# Mutations in a minibinder against a DUF4286 family protein

The binder covered a largely nonpolar surface of a DUF4286 family protein from Gammaproteobacteria, made up of a helical segment and neighbouring loops. The starting design was a 93-residue minibinder with two helices joined by a loop.

Target sequence: MKSGKKTQTAYLIAFTNPLPGKEDEYNQWYDKVHLKEVVAIDGFISGRRFKLAPHQMGGAEHQYRYMVMYEVESGKSKTIIEKLVATMPGMRIDPVVDLAESPNFLVESIGDRYLK

Starting binder sequence: NEIKEVKKIIAILKKNLPALFRKFIPNVFIIINSELEDDDDDDEDDEKKKKKKKKKKKIIKKLVKFFIRQYKKIKKYIKEEEKELKKLEEEAQ

Co-folded model of the target and the binder:
Amino acid sequence: MKSGKKTQTAYLIAFTNPLPGKEDEYNQWYDKVHLKEVVAIDGFISGRRFKLAPHQMGGAEHQYRYMVMYEVESGKSKTIIEKLVATMPGMRIDPVVDLAESPNFLVESIGDRYLK
Amino acid sequence: NEIKEVKKIIAILKKNLPALFRKFIPNVFIIINSELEDDDDDDEDDEKKKKKKKKKKKIIKKLVKFFIRQYKKIKKYIKEEEKELKKLEEEAQ
Repeated sequence: MKSGKKTQTAYLIAFTNPLPGKEDEYNQWYDKVHLKEVVAIDGFISGRRFKLAPHQMGGAEHQYRYMVMYEVESGKSKTIIEKLVATMPGMRIDPVVDLAESPNFLVESIGDRYLK
Repeated sequence: NEIKEVKKIIAILKKNLPALFRKFIPNVFIIINSELEDDDDDDEDDEKKKKKKKKKKKIIKKLVKFFIRQYKKIKKYIKEEEKELKKLEEEAQ
């Protein structure tokens, strides 16, 4: 049985770097504290961290060493962002991450997943 | 070298101070314009509007306190690194 709602996906994608010399503390804070605080927000389903792989296509600057993908409820971008901002004051943010360069993007799927 | 590393940390932390401010203002506007998902399709009466306004004010107050806490943490870290830099520079004489 096919459910139209189950084929729609959305993600909040964030890129960050640790402060120089603080990479171990940054990873511990992210893994043990931050990831869990964000995923606990209503509308968040799961979260997974990534590190930039050692081999990349040429021609691009690879500014960020770390990325996180949070799966969020699709079609609810406004409420997801509002709840994130409203919840943020209760979060623990250690001085281990470069907040000056920390872009994030909320994306929604378009079309069906194409399978090989 | 340790002196170069500490100077690098200080420079980045000092850039983080204005970045906090640039992020803070748009987040306040997000809350001001938010629905705060409490209701949707009843005709809002004055009592519900008042309750939503109070809730938004509470959240904005918490955002201000959060911003001040983060700002103070970064300033404290800068002070600690500046002390370490002075110590390292005196030891290098």

The binder's first helix ran from target L19 and P20, past the V97–A100 loop, to target E82 and V85. Its second helix lay against target A86, M88, P89, I93 and P95. All structures were predicted, and every statement about binding rests on computed assessments of them, not on measurements.

Each variant was built on and compared with the parent sequence, meaning the best design up to that point. Mutated positions always belong to the binder.

## E35S, F66H and Q70N

In the second helix, F66 rested against target M88, P89 and I93, and Q70 against I93. E35, in the loop, grazed target K78 and E82. Applied to this binder, the three mutations were predicted to be highly detrimental to binding. H66 kept only P89, N70 lost its contact, and S35 remained marginal. The more polar side chains probably left the hydrophobic patch poorly covered.

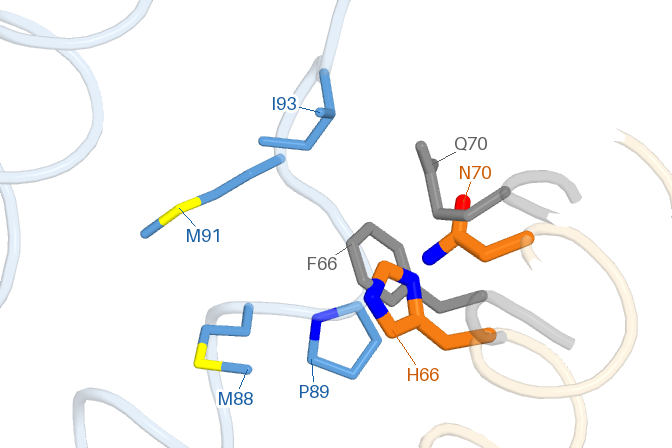
F66H and Q70N beside target M88, P89, M91 and I93, with old side chains in gray, new ones in orange and target residues in blue. In every panel, a dashed line is a polar contact in that particular model; the text goes by what most predictions agree on, which may be fewer bonds.

## I9A and L63H

I9, in the first helix, touched target P20, while L63, in the second, met target V85 and P89. Against the parent sequence, this variant's predicted binding was judged better. A9 reached both L19 and P20, and binder E5 gained contact with P20 and G21. H63 kept the leucine's contacts and added a hydrogen bond to the V85 backbone. The smaller alanine may have let the helix settle closer, although neither mutation was tested alone. This variant became the parent sequence.

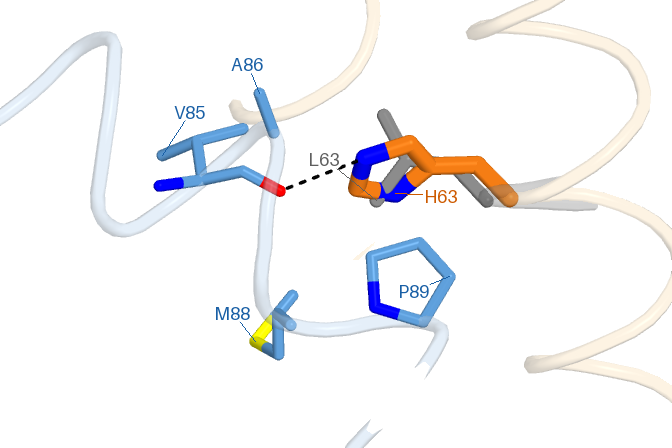
L63H with target V85, A86, M88 and P89.

## A9L, N16G and H63A

A9 and H63 held the contacts just described. N16, in the first helix, hydrogen-bonded to the backbone of target V97, L99 and A100. The variant showed a predicted loss in affinity. G16 and A63 only brushed the target, and L9 kept L19 but not P20. Removing two side chains that bonded to the target backbone was a plausible cause.

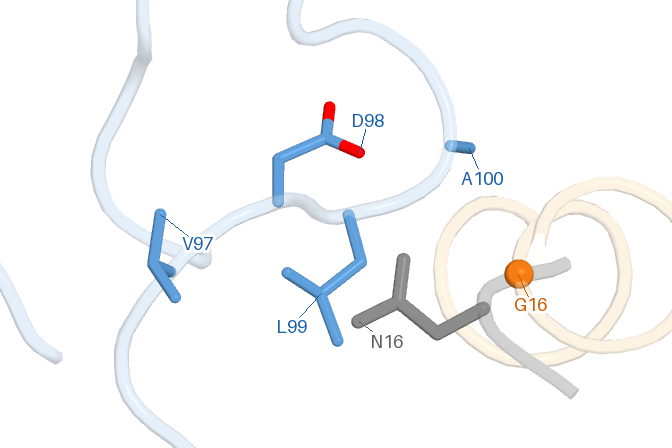
N16G with target V97, D98, L99 and A100.

## L13F, F66Q and Y77F

L13 touched target L19, and F66 covered M88, P89 and I93. Y77, in the second helix, lay against target L19, K22 and P95 and hydrogen-bonded to K22. Introduced together, these mutations were a major setback for predicted binding. F13 added P95, but F77 kept only P95 and Q66 only P89. Loss of nonpolar cover at position 66 again seemed a likely contributor.

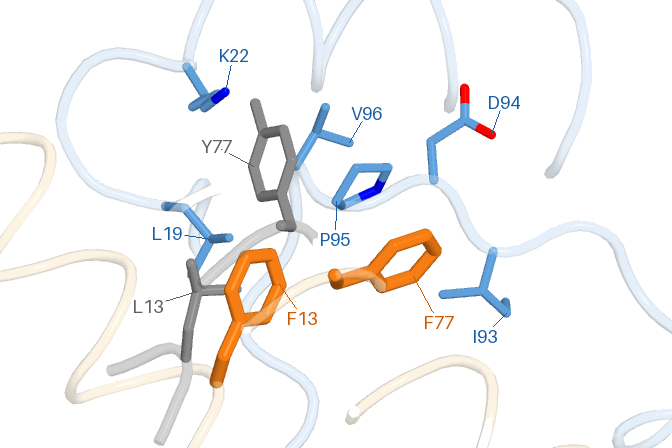
Y77F and L13F with target L19, K22 and I93 through V96.

## E5M, L20P and E35K

E5 contacted target P20 and G21, whereas L20 only skimmed target L99 and E35 was peripheral. The combination greatly weakened modelled binding. Neither M5 nor P20 of the binder held a stable contact, and K35 remained marginal. Proline lacks the amide hydrogen needed within a helix, so L20P may have distorted the first helix, where N16 lost its bond to target V97.

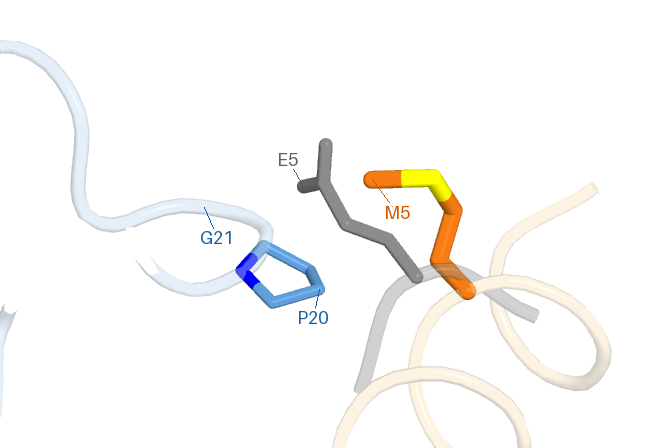
E5M with target P20 and G21.

## N27D and F66L

N27, in the first helix, sat against target V85, and F66 against M88, P89 and I93. According to the prediction, this pair made the binder much worse at holding the target. D27 still met V85, but L66 reached only P89. Hydrophobicity alone was apparently insufficient at position 66, although placing a charge against valine could also have been costly.

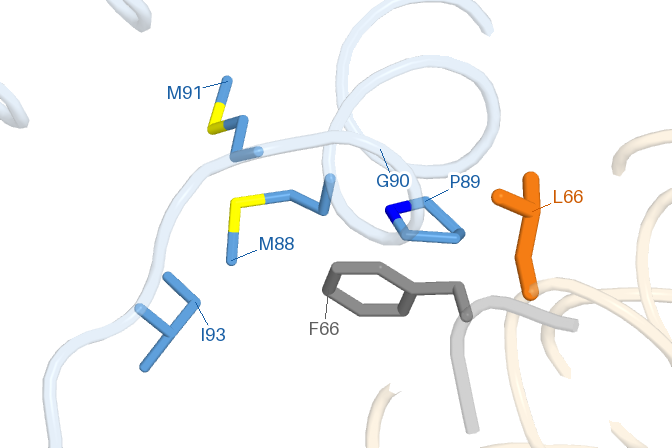
F66L with target M88, P89, G90, M91 and I93.

## N16Q and R69K

N16 bonded to the backbone of the target's V97–A100 loop, and R69, in the second helix, to that of target P89. Applied to the parent sequence, the mutations were predicted to be roughly neutral for binding. Q16 retained only the V97 bond, and K69 disengaged. New interactions may have compensated: binder K23 and Q70 bonded to the target backbone, and binder K73 formed a salt bridge with target D94. The variant was not carried forward.

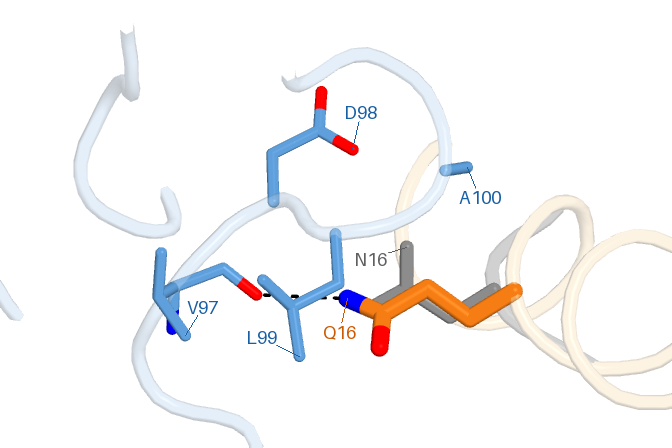
N16Q with target V97, D98, L99 and A100.

## L13V, I31F and F66N

L13 met target L19, I31 in the first helix met target V85 and A86, and F66 occupied the M88–P89–I93 patch. This variant's computed binding was judged far worse than that of the parent sequence. V13 kept L19, while F31 lost V85. N66 touched G90 and hydrogen-bonded to the backbone of P89 and M91, but these polar contacts seemingly could not replace the ring's nonpolar ones.

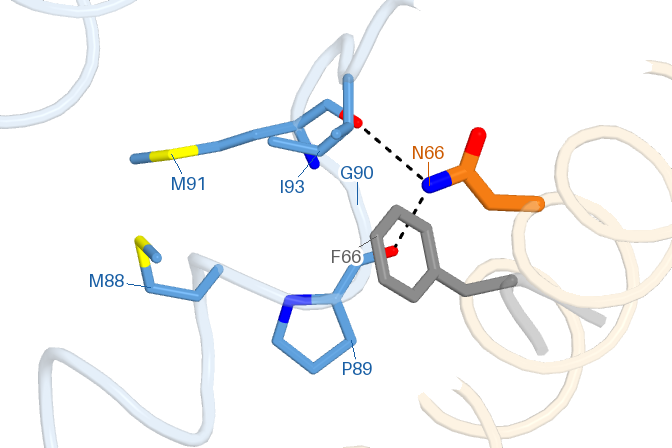
F66N with target M88, P89, G90, M91 and I93.

## N16W, A19Y and Q70I

N16 engaged the target's V97–A100 loop, A19 in the same helix touched target A100, and Q70 was now barely within reach of target I93. The variant gave a large loss in predicted affinity. W16 lay against I93, V97 and L99 but kept only the V97 hydrogen bond. Y19 added L99, and I70 stayed marginal. The two bulky rings may have displaced the first helix, since binder E5 and A9 both left target P20.

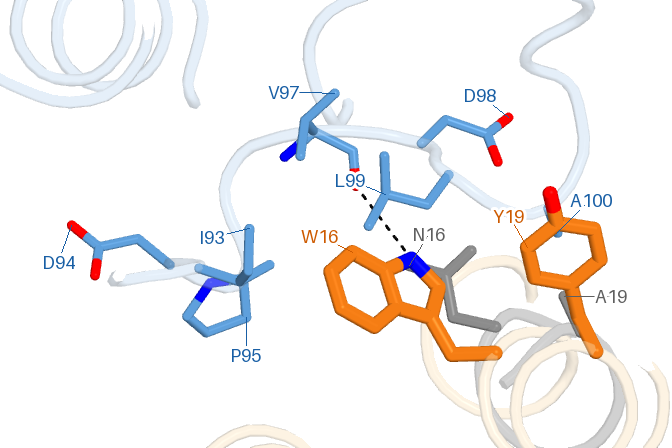
N16W and A19Y with target I93, D94, P95 and V97 through A100.

## I30V, H63K and Y77F

I30, in the first helix, touched target E82 and V85. H63 bonded to the V85 backbone, and Y77 to target K22. In this binder, the three mutations were a severe setback for predicted binding. The complex could not be modelled reliably, so no contacts explained the result. A charged lysine facing nonpolar V85 and P89 was one possible cause.

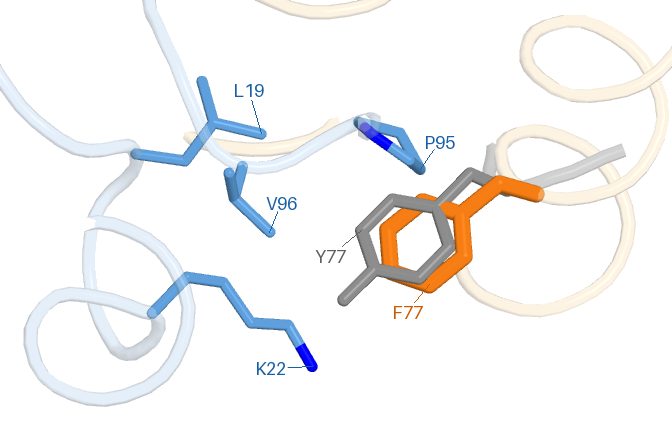
Y77F with target L19, K22, P95 and V96.

## A19N, F66A and I74F

A19 touched target A100, F66 covered M88, P89 and I93, and I74 in the second helix grazed target P95 and L99. These mutations sharply weakened predicted binding. N19 gained a hydrogen bond to the L99 backbone and F74 reached I93, but A66 made only faint contact with P89. The ring added at position 74 apparently did not make up for the one removed.

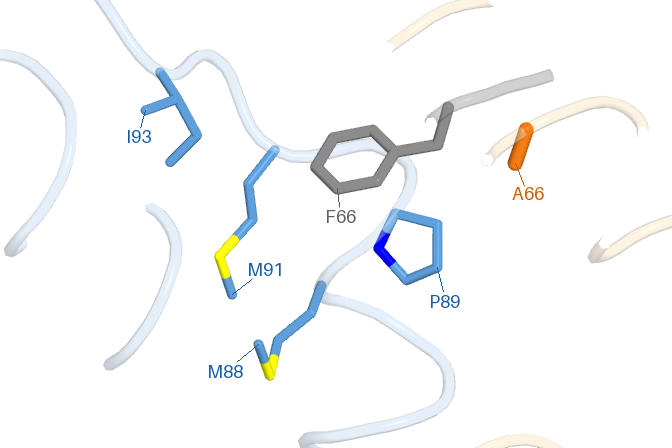
F66A with target M88, P89, M91 and I93.

## K23Y and F66W

K23, in the first helix, hydrogen-bonded to target S102, while F66 spanned M88, P89 and I93. The prediction was that this pair made the binder worse at holding the target. Y23 bonded to the L99 backbone instead. W66 kept M88 and P89 and bonded to the M88 backbone, but missed I93. The larger ring may have fitted the patch less well, though K23Y could have contributed.

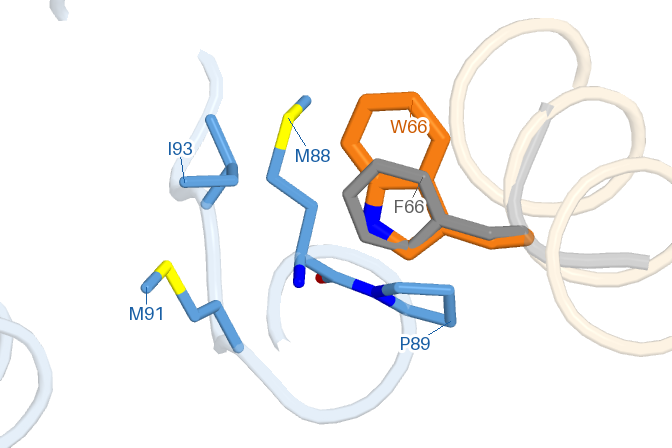
F66W with target M88, P89, M91 and I93.

## L20S, E35I and R69S

L20 and E35 had only glancing contacts, and R69 bonded to the backbone of target P89. Applied together, the mutations were predicted to be strongly detrimental to binding. None of the new residues engaged the target consistently, and binder I30 and I31 lost V85 and A86, respectively. The R69 bond alone was an unlikely explanation, because the R69K variant had lost it without a net penalty. L20 may have helped hold the binder's helices together.

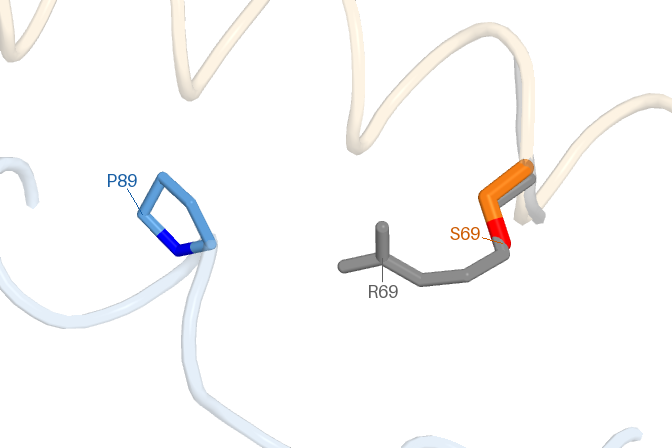
R69S with target P89.

## I31K, F66W and Q70I

I31 lay against target V85 and A86, F66 against M88, P89 and I93, and Q70 at the edge of I93. Compared with the parent sequence, the variant's modelled binding was judged much worse. W66 bonded to the M88 and M91 backbone but again missed I93, which I70 now touched. K31 lost V85. A charge at this nonpolar site may explain why the decline exceeded that of the earlier F66W variant.

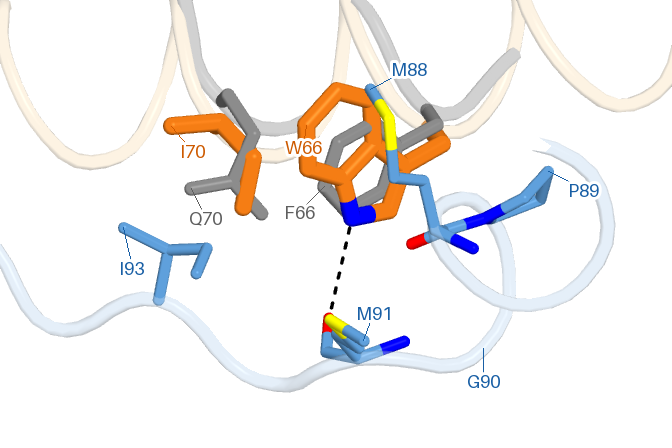
F66W and Q70I with target M88, P89, G90, M91 and I93.

## E35L and F66Y

E35 lightly touched target K78 and E82, and F66 covered M88, P89 and I93. This variant showed a loss in computed affinity. L35 made no lasting contact, and Y66 kept M88 and P89 but not I93. Even an added hydroxyl may have shifted the ring, although E35L was not tested separately.

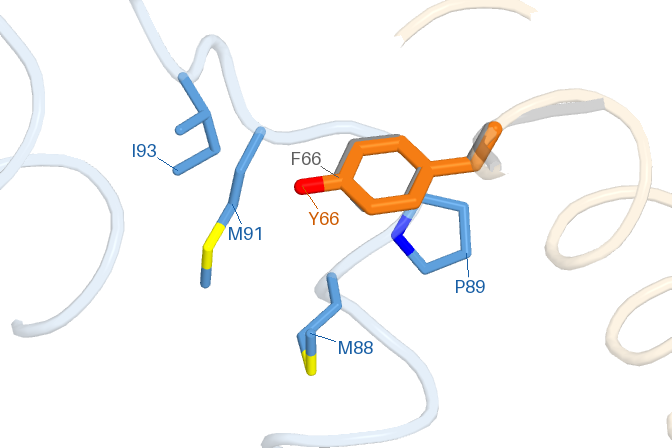
F66Y with target M88, P89, M91 and I93.

## E5T, K62A and Y77A

E5 touched target P20 and G21, K62 in the second helix touched target P89, and Y77 contacted L19, K22 and P95. Introduced into this binder, the mutations were an improvement for predicted binding. T5 kept P20, A62 kept P89 and A77 kept only P95, so added contacts at these positions did not explain the gain. Smaller side chains may have eased the fit, and the tyrosine's bond to K22 was evidently dispensable here. This variant became the parent sequence.

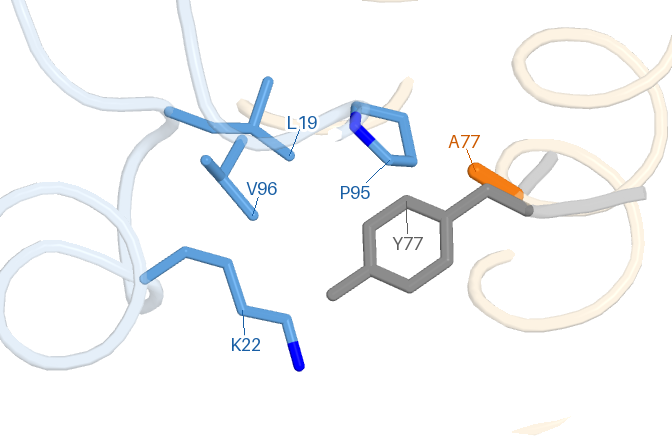
Y77A with target L19, K22, P95 and V96.

## I30V, K57L and E84K

I30 met target E82 and V85, while K57 and E84, in the second helix, had no regular contact with the target. The mutations left predicted binding essentially unchanged. V30 preserved both contacts, suggesting that a shorter branched side chain sufficed, and L57 and K84 stayed off the interface. The parent sequence was retained.

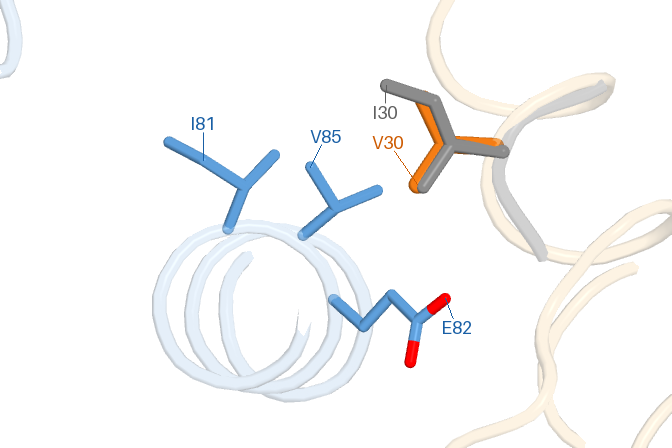
I30V with target I81, E82 and V85.

## K8M, K15R and E82Q

In the first helix, K8 touched target P20 and K15 skimmed target A100. The binder's own E82, in the second helix, lay outside the interface. According to the prediction, the variant was no better or worse at holding the target. The new side chains reproduced the old contacts, so the charge at position 8 seemed unimportant. Binder A9 lost P20 and N16 lost its A100 bond without evident cost. The parent sequence was kept.

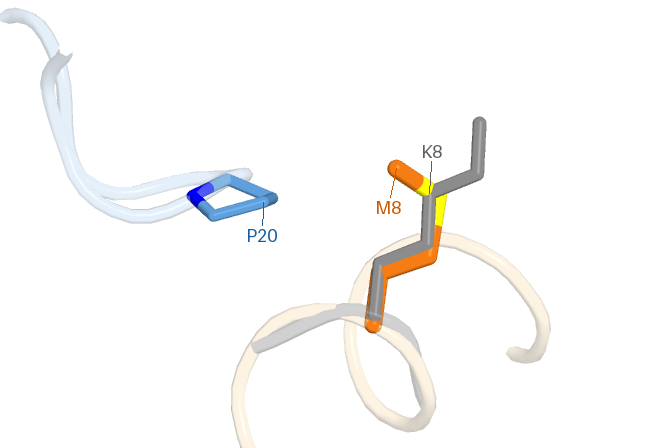
K8M with target P20.

## I12T and I30V

I12, in the first helix, rested against target L19, P20 and D98, and I30 against target E82 and V85. Applied to the parent sequence, this pair was predicted to be about neutral for binding. T12 and V30 kept all of these contacts, probably because both preserved isoleucine's branching near the backbone. Neither mutation was carried forward.

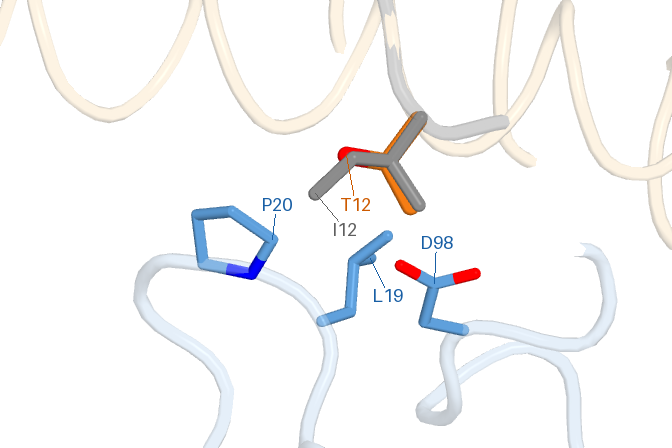
I12T with target L19, P20 and D98.

## Final design and preferences of the target

The best design carried I9A and L63H together with E5T, K62A and Y77A. It was predicted to bind far better than the starting design, with a confidently modelled interface that included a salt bridge from binder E81 to target K22.

Final binder sequence: NEIKTVKKAIAILKKNLPALFRKFIPNVFIIINSELEDDDDDDEDDEKKKKKKKKKKKIIKAHVKFFIRQYKKIKKAIKEEEKELKKLEEEAQ

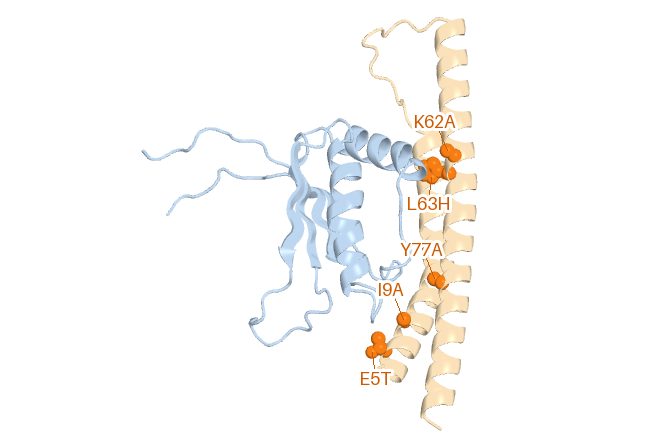
The final complex, with the target in pale blue, the binder in pale orange and side chains that differ from the start as orange spheres.

Because mutations were always combined, preferences at single positions remained inferences. The predictions most consistently favored phenylalanine at binder position 66, over target M88, P89 and I93. Every replacement lost I93 and belonged to a poorer variant, with tyrosine and tryptophan appearing in the milder losses. Nearby, they favored H63, which combined nonpolar contact with a bond to the V85 backbone, and branched nonpolar residues at positions 30 and 31.

At the target's V97–A100 loop, the predictions favored an amide at position 16, with asparagine retained and glutamine tolerated. Compact side chains were favored at positions 5 and 9 near target P20, at 62 against P89 and at 77 against P95, while position 12 accepted isoleucine or threonine. They disfavored variants that placed bulky rings at 16 and 19, put charges at 27, 31 or 63 beside target V85, or replaced L20 with proline or serine.